Reading the interface of a minibinder against a nitroreductase

The target is a nitroreductase from the Terrabacteria group, possibly a single domain of it: MSRYRRSKVPTAPVMMGFPTVVLTTVGARTGVERTHMLGGFPDGDDAWLIVASKAGAATHPAWFINLAKKPDQIWLEVGNRKLRVVADSLQGKEREQALARIAEVAPRYGEYPKKTDREIPVIRLTPAG

The starting design is a minibinder of 63 residues: SDLEKAKKLIEEIDSDDEKESEKLMKEVKKIIEKAGPALKEKLAKEKSPSGDYKFMLKVIFPN

The site centres on a target helix running from Ala62 to Lys69. Around it lie loops bearing Arg29, Lys54, Thr59, His60, Gln91 and Glu119, and a strand from Ala87 to Ser89. All the structures and binding outcomes described here come from computation, and none has been measured. Each trial makes substitutions in the best binder so far, called the parent sequence.

What follows from changing methionine 25 to asparagine, when this residue of the binder's second helix rests against the target's His60? Predicted affinity falls, and the model finds no reliable placement for the variant. A short, polar amide probably cannot cover the histidine ring as methionine does. The parent sequence stays.

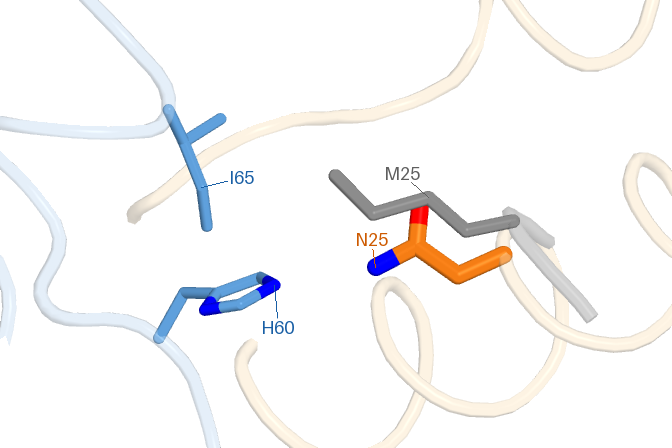
Methionine 25 to asparagine, overlaid on the parent's pose, with the old side chain gray, the new one orange, and target His60 and Ile65 blue. Throughout, dashed lines are the polar contacts of just the one model drawn; the text goes by what most predictions agree on, which may be fewer bonds.

How does the binder respond to glutamate 12 to serine with serine 50 to methionine? Glu12, in the first helix, grazes target Arg29 and Lys69, while loop residue Ser50 hydrogen-bonds to that lysine's backbone. The calculation disfavors the pair, which is dropped. The pose is uncertain, but losing the serine hydroxyl or an acid near basic residues could be responsible.

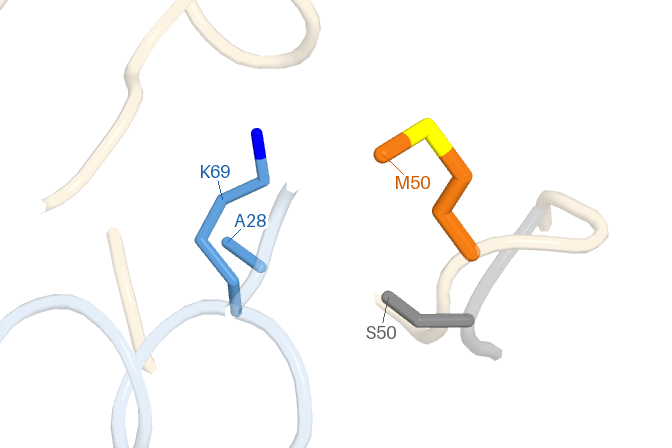
Serine 50 to methionine beside target Ala28 and Lys69.

What about glutamate 11 to tyrosine with serine 21 to phenylalanine? Glu11 hydrogen-bonds through its backbone to target Lys69, and Ser21, in the second helix, lightly touches target Ile65. By the model, this variant is less likely to bind, and it is set aside. With no dependable pose, neither ring can be singled out.

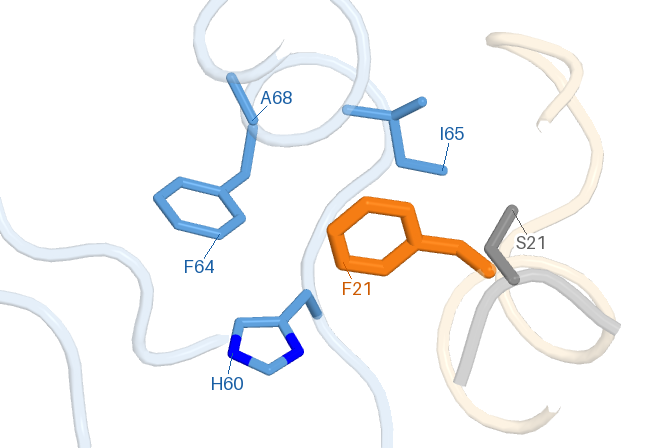
Serine 21 to phenylalanine near target His60, Phe64, Ile65 and Ala68.

What comes of serine 15 to phenylalanine with phenylalanine 55 to lysine? Loop residue Ser15 sits against target Ala62 and Ile65 and hydrogen-bonds to Asn66. Phe55, in the fourth helix, lies among target Leu67, Ala68, Pro71 and the strand. The combination is predicted to be deleterious and is not kept. No clear pose emerges, though a ring may crowd the serine's niche, and a charge may suit the largely nonpolar patch poorly.

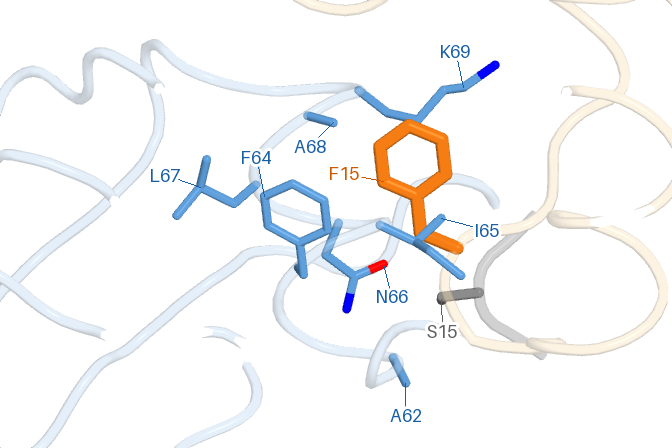
Serine 15 to phenylalanine, overlaid on the parent's pose, along the target helix from Ala62 to Lys69.

What if two acids go, through aspartate 16 to glutamine and aspartate 52 to serine? Loop residue Asp16 forms a salt bridge with target Arg34, whereas Asp52, in the fourth helix, has no regular partner. Predicted affinity rises, and the variant becomes the parent sequence. Gln16 only brushes target Thr30 and Ser52 makes no lasting contact, so the contacts do not explain the gain.

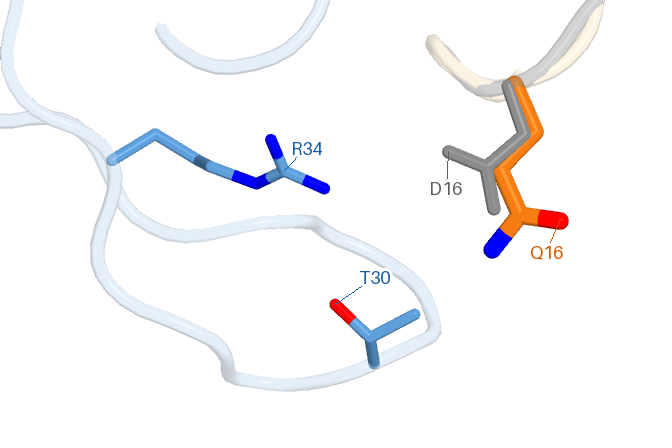
Aspartate 16 to glutamine with target Thr30 and Arg34.

How do aspartate 14 to glutamate and methionine 56 to alanine fare together? Loop residue Asp14 lies against target Arg29 and hydrogen-bonds to its backbone, and Met56, in the fourth helix, covers target Ala68 and Lys69. The calculation strongly disfavors them, so the parent stands. The variant cannot be placed reliably. A longer acid might disturb the loop, and alanine would give up nonpolar surface.

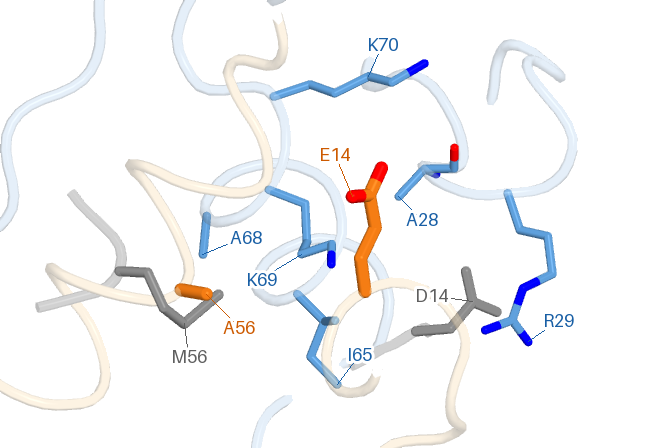
Aspartate 14 to glutamate and methionine 56 to alanine, overlaid on the parent's pose, near target Arg29, Ala68 and Lys69.

What is the effect of glutamate 22 to threonine, phenylalanine 55 to tryptophan and lysine 58 to proline? Glu22, in the second helix, skims target Ala58 to His60. Phe55 fills its patch between helix and strand, and Lys58 pairs with target Asp88 while leaning on Gln91. Predicted affinity falls steeply, and all three are discarded. There is no trustworthy pose. Proline removes the charge and may distort the fourth helix, but the other substitutions could also contribute.

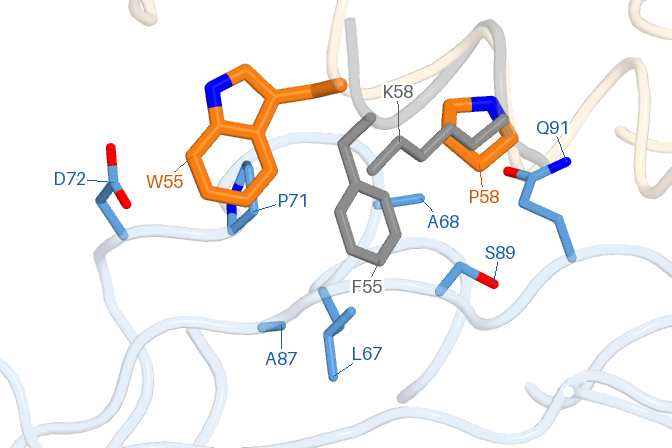
Phenylalanine 55 to tryptophan and lysine 58 to proline, overlaid on the parent's pose, near target Leu67, Pro71, Ser89 and Gln91.

What does aspartate 14 to glutamate do alone, at the contact with target Arg29 and its backbone? The model rates the variant far less likely to bind, and the parent is retained. Again no pose is secure. Since the charge is unchanged, side-chain length or loop shape probably matters here. This substitution suffices for a large loss, which leaves the cost of the earlier alanine at position 56 unknown.

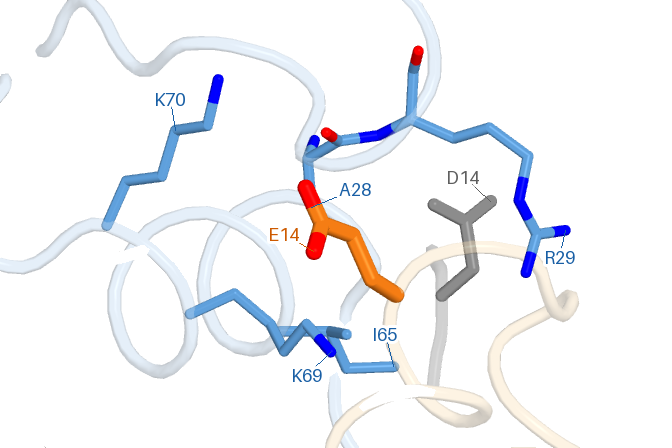
Aspartate 14 to glutamate, overlaid on the parent's pose, near target Ala28, Arg29, Ile65 and Lys69.

And aspartate 14 to isoleucine with phenylalanine 55 to histidine, replacing the partners of target Arg29 and of the patch around Leu67? These are predicted to be strongly deleterious and go no further. The binder has no settled placement. Isoleucine cannot hydrogen-bond through its side chain and histidine is more polar than phenylalanine, so either may hurt.

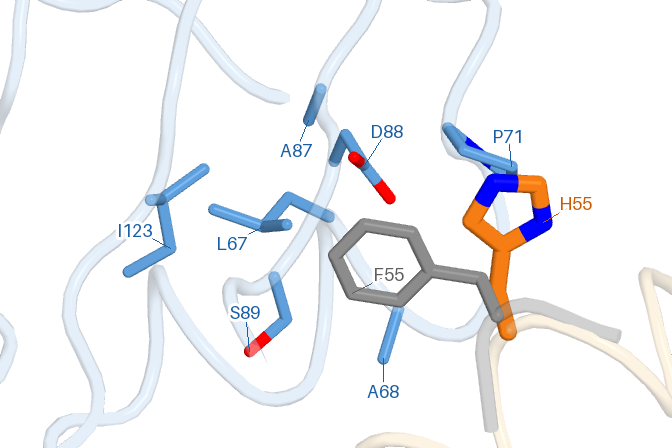
Phenylalanine 55 to histidine among target Leu67, Ala68, Pro71, Ala87 and Ser89.

What happens with glutamine 16 to leucine and asparagine 63 to threonine? Gln16 just reaches target Thr30, and Asn63, the binder's last residue, grazes target Gln91, Gly92 and Glu119. Predicted affinity falls sharply, leaving the parent in place. No reliable pose results, and such faint original contacts do not account for so large a loss.

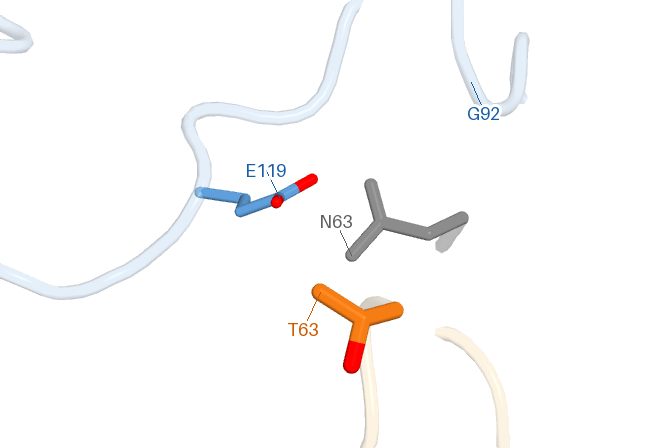
Asparagine 63 to threonine beside target Gly92 and Glu119.

Where do glutamate 11 to aspartate, glutamate 12 to lysine and serine 50 to aspartate lead? All three old residues meet target Lys69: Glu11 by a backbone hydrogen bond, Glu12 glancingly, and Ser50 by a bond to the lysine's backbone. The calculation favors the set, which enters the parent sequence. Asp50 forms salt bridges with target Lys69 and Lys70 and rests against the latter, while Asp11 hardly touches Lys69 and Lys12 has no steady partner. Charge pairing at position 50 is a plausible reason, although no trial isolates it.

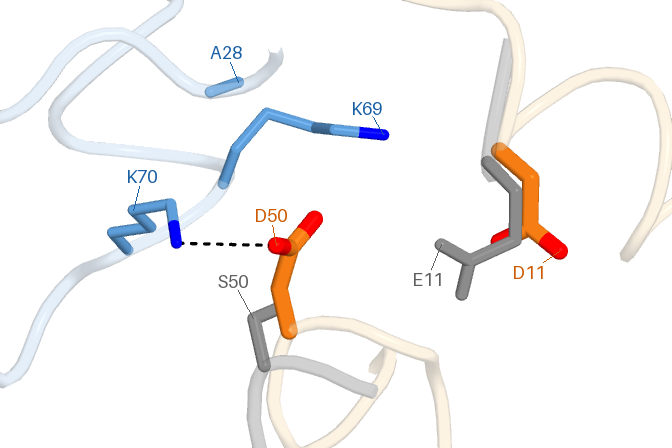
Serine 50 to aspartate and glutamate 11 to aspartate with target Ala28, Lys69 and Lys70.

What of isoleucine 10 to glutamine with lysine 58 to asparagine? The backbone of Ile10, in the first helix, bonds to target Lys69, and Lys58 bridges to target Asp88 and lies against Gln91. By the model, binding is much less likely, and the pair is rejected. Gln10 keeps the backbone bond and Asn58 still meets Gln91, but the salt bridge is gone. That loss may be the cause, though replacing isoleucine could also loosen the binder's own fold.

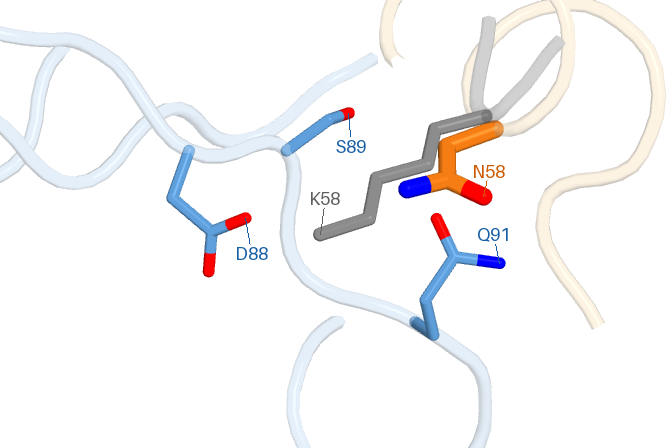
Lysine 58 to asparagine with target Asp88, Ser89 and Gln91.

How does the model treat lysine 19 to glutamine, at a second-helix position that brushes target Thr59? The substitution is predicted to be neutral and is not adopted. Gln19 touches Thr59 just as lightly, suggesting that neither side chain contributes much.

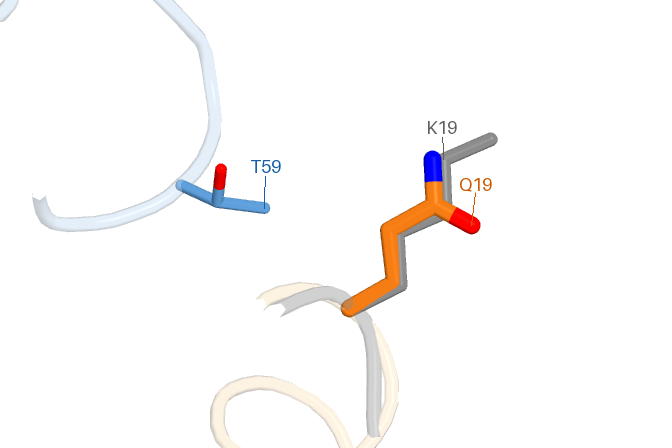
Lysine 19 to glutamine beside target Thr59.

What results from serine 21 to tyrosine, where the serine has only slight contact with target Ile65? Predicted affinity rises, and Tyr21 joins the parent sequence. It hydrogen-bonds to the backbone of target His60 and lies on Ala62 and Ile65. The binder's Glu18 shifts from target Pro61 and Ala62 to Thr59, its Glu22 gains a bond to the His60 backbone, and its Ile13 loses a backbone bond to target Lys69. The benefit may come from the tyrosine's own contacts or from this wider adjustment.

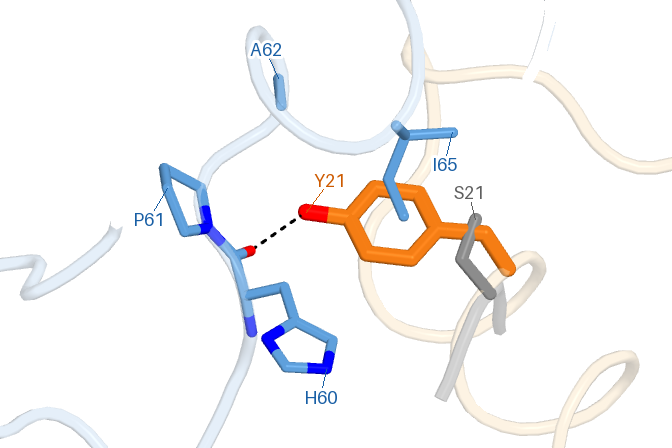
Serine 21 to tyrosine with target His60, Pro61, Ala62 and Ile65.

What do isoleucine 13 to tryptophan and glutamate 22 to lysine bring? Loop residue Ile13 leans on target Lys69, while Glu22 contacts target Thr59 and bonds to the His60 backbone. The pair is heavily disfavored by the calculation and is left behind. Without a credible pose, crowding by tryptophan and an added positive charge near a basic surface both remain possible causes.

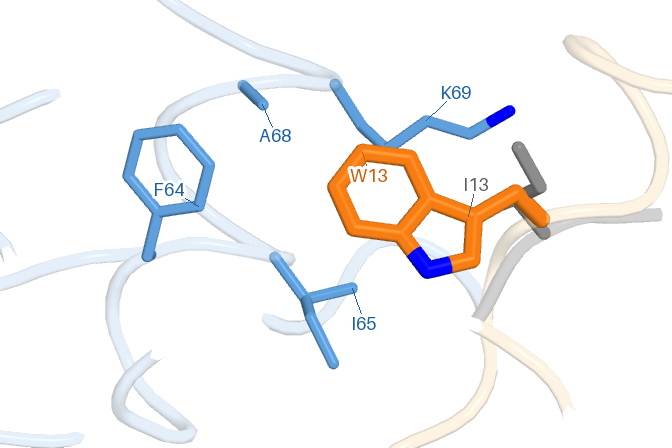
Isoleucine 13 to tryptophan near target Phe64, Ile65, Ala68 and Lys69.

What follows from aspartate 14 to alanine, glutamate 18 to aspartate and tyrosine 21 to histidine? Asp14 now holds target Arg29 by a salt bridge as well as a hydrogen bond. Glu18, in the second helix, pairs with target Lys54 and bonds to Thr59, and Tyr21 spans target His60, Ala62 and Ile65. Predicted affinity falls a long way, so the parent remains. Ala14 only skims the target, Asp18 keeps Lys54 but loses Thr59, and His21 retains just Ile65, which the binder's Met25 no longer touches. The missing polar contacts probably matter, but their shares cannot be separated.

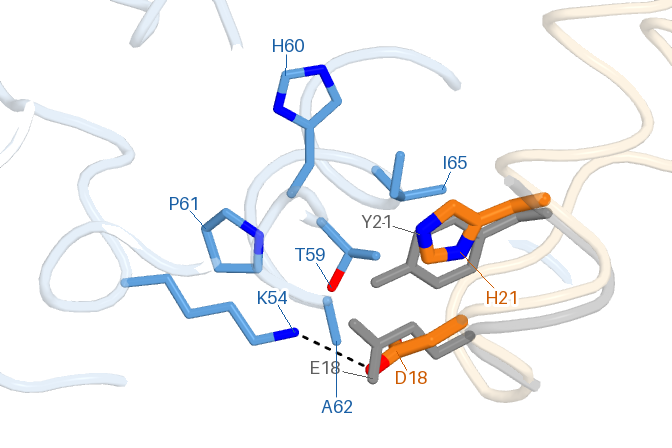
Glutamate 18 to aspartate and tyrosine 21 to histidine with target Lys54, Thr59, His60 and Ile65.

How about glutamate 22 to methionine with proline 49 to glutamate? Glu22 meets target Thr59 and the His60 backbone, and loop residue Pro49 has no consistent target contact. The substitutions are predicted to be beneficial, and both are carried forward. Met22 lies against Thr59 and His60, while Glu49 finds no partner. Elsewhere, binder Ile13 regains its bond to target Lys69, binder Asp17 takes over from Asp14 the salt bridge to target Arg29, binder Met25 moves from target Ile65 to His60, and binder Phe55 leaves target Pro71. Nonpolar cover for His60 may explain the gain, but an altered loop at position 49 could contribute.

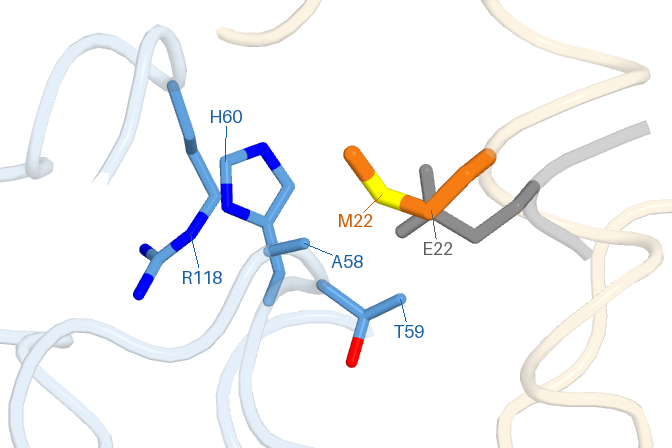
Glutamate 22 to methionine with target Ala58, Thr59, His60 and Arg118.

What does tyrosine 21 to aspartate do, given that the tyrosine bonds to the target's His60 backbone and rests on His60 and Ile65? Predicted affinity is about unchanged, and the parent keeps Tyr21. Asp21 scarcely reaches Ile65. Binder Ile13, Gln16 and Glu18 gain contacts with target Ile65, Arg29 and Pro61, respectively. Meanwhile binder Ile13 stops leaning on target Lys69, and binder Asp14 and Asp17 lose their polar links to Arg29. The rearrangement may compensate for the ring, which appears dispensable in this background.

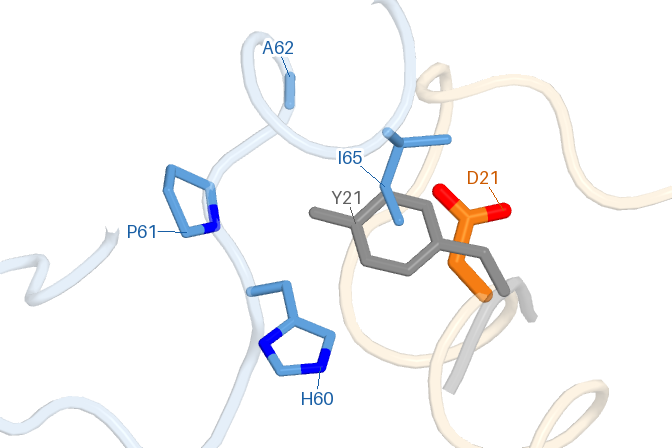
Tyrosine 21 to aspartate with target His60, Pro61, Ala62 and Ile65.

The best design overall carries Asp11, Lys12, Gln16, Tyr21, Met22, Glu49, Asp50 and Ser52. By the model, it has a well-defined interface and is far more likely to bind than the starting design. Its sequence is: SDLEKAKKLIDKIDSQDEKEYMKLMKEVKKIIEKAGPALKEKLAKEKSEDGSYKFMLKVIFPN

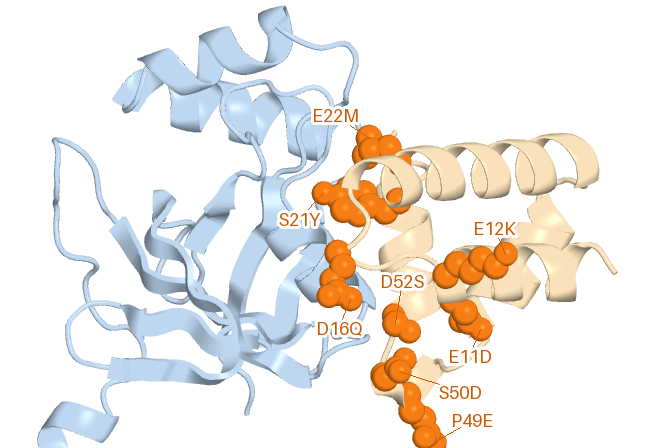
The whole final complex, with the target pale blue, the binder pale orange, and side chains that differ from the start as orange spheres.

What, then, does this target want from a binder? The predictions favor a compact, polar loop against target Arg29 and the central helix. The clearest requirement there is the binder's Asp14, where even glutamate is strongly disfavored. Beside it, binder Ser15 bonds to target Asn66, binder Asp17 pairs with Arg29, and the backbones of binder Ile10 and Ile13 hold target Lys69.

Around target Thr59 and His60, the calculation prefers methionine to a short amide at binder position 25, and methionine at 22 belongs to a favored pair. Tyrosine at 21 is favored over serine, though aspartate does about as well as tyrosine in the final background. The favored designs also match charges, setting binder Glu18, Asp50 and Lys58 near target Lys54, Lys69 and Asp88, respectively, although the Asp50 salt bridges are not among the final model's steady contacts. Binder Phe55, Met56 and Val59 supply nonpolar surface along the target helix, and the backbones of binder Phe61 and Pro62 bond to target Gln91 and Gly92.

The predictions advise against replacing Asp14 or putting asparagine at 25. More tentatively, because these substitutions come only in combinations, they disfavor replacing Phe55 or Lys58, placing large rings at 13 or 15, and putting lysine at 22. Light contact is no guarantee that a position is free to vary, as the joint change at binder positions 16 and 63 shows.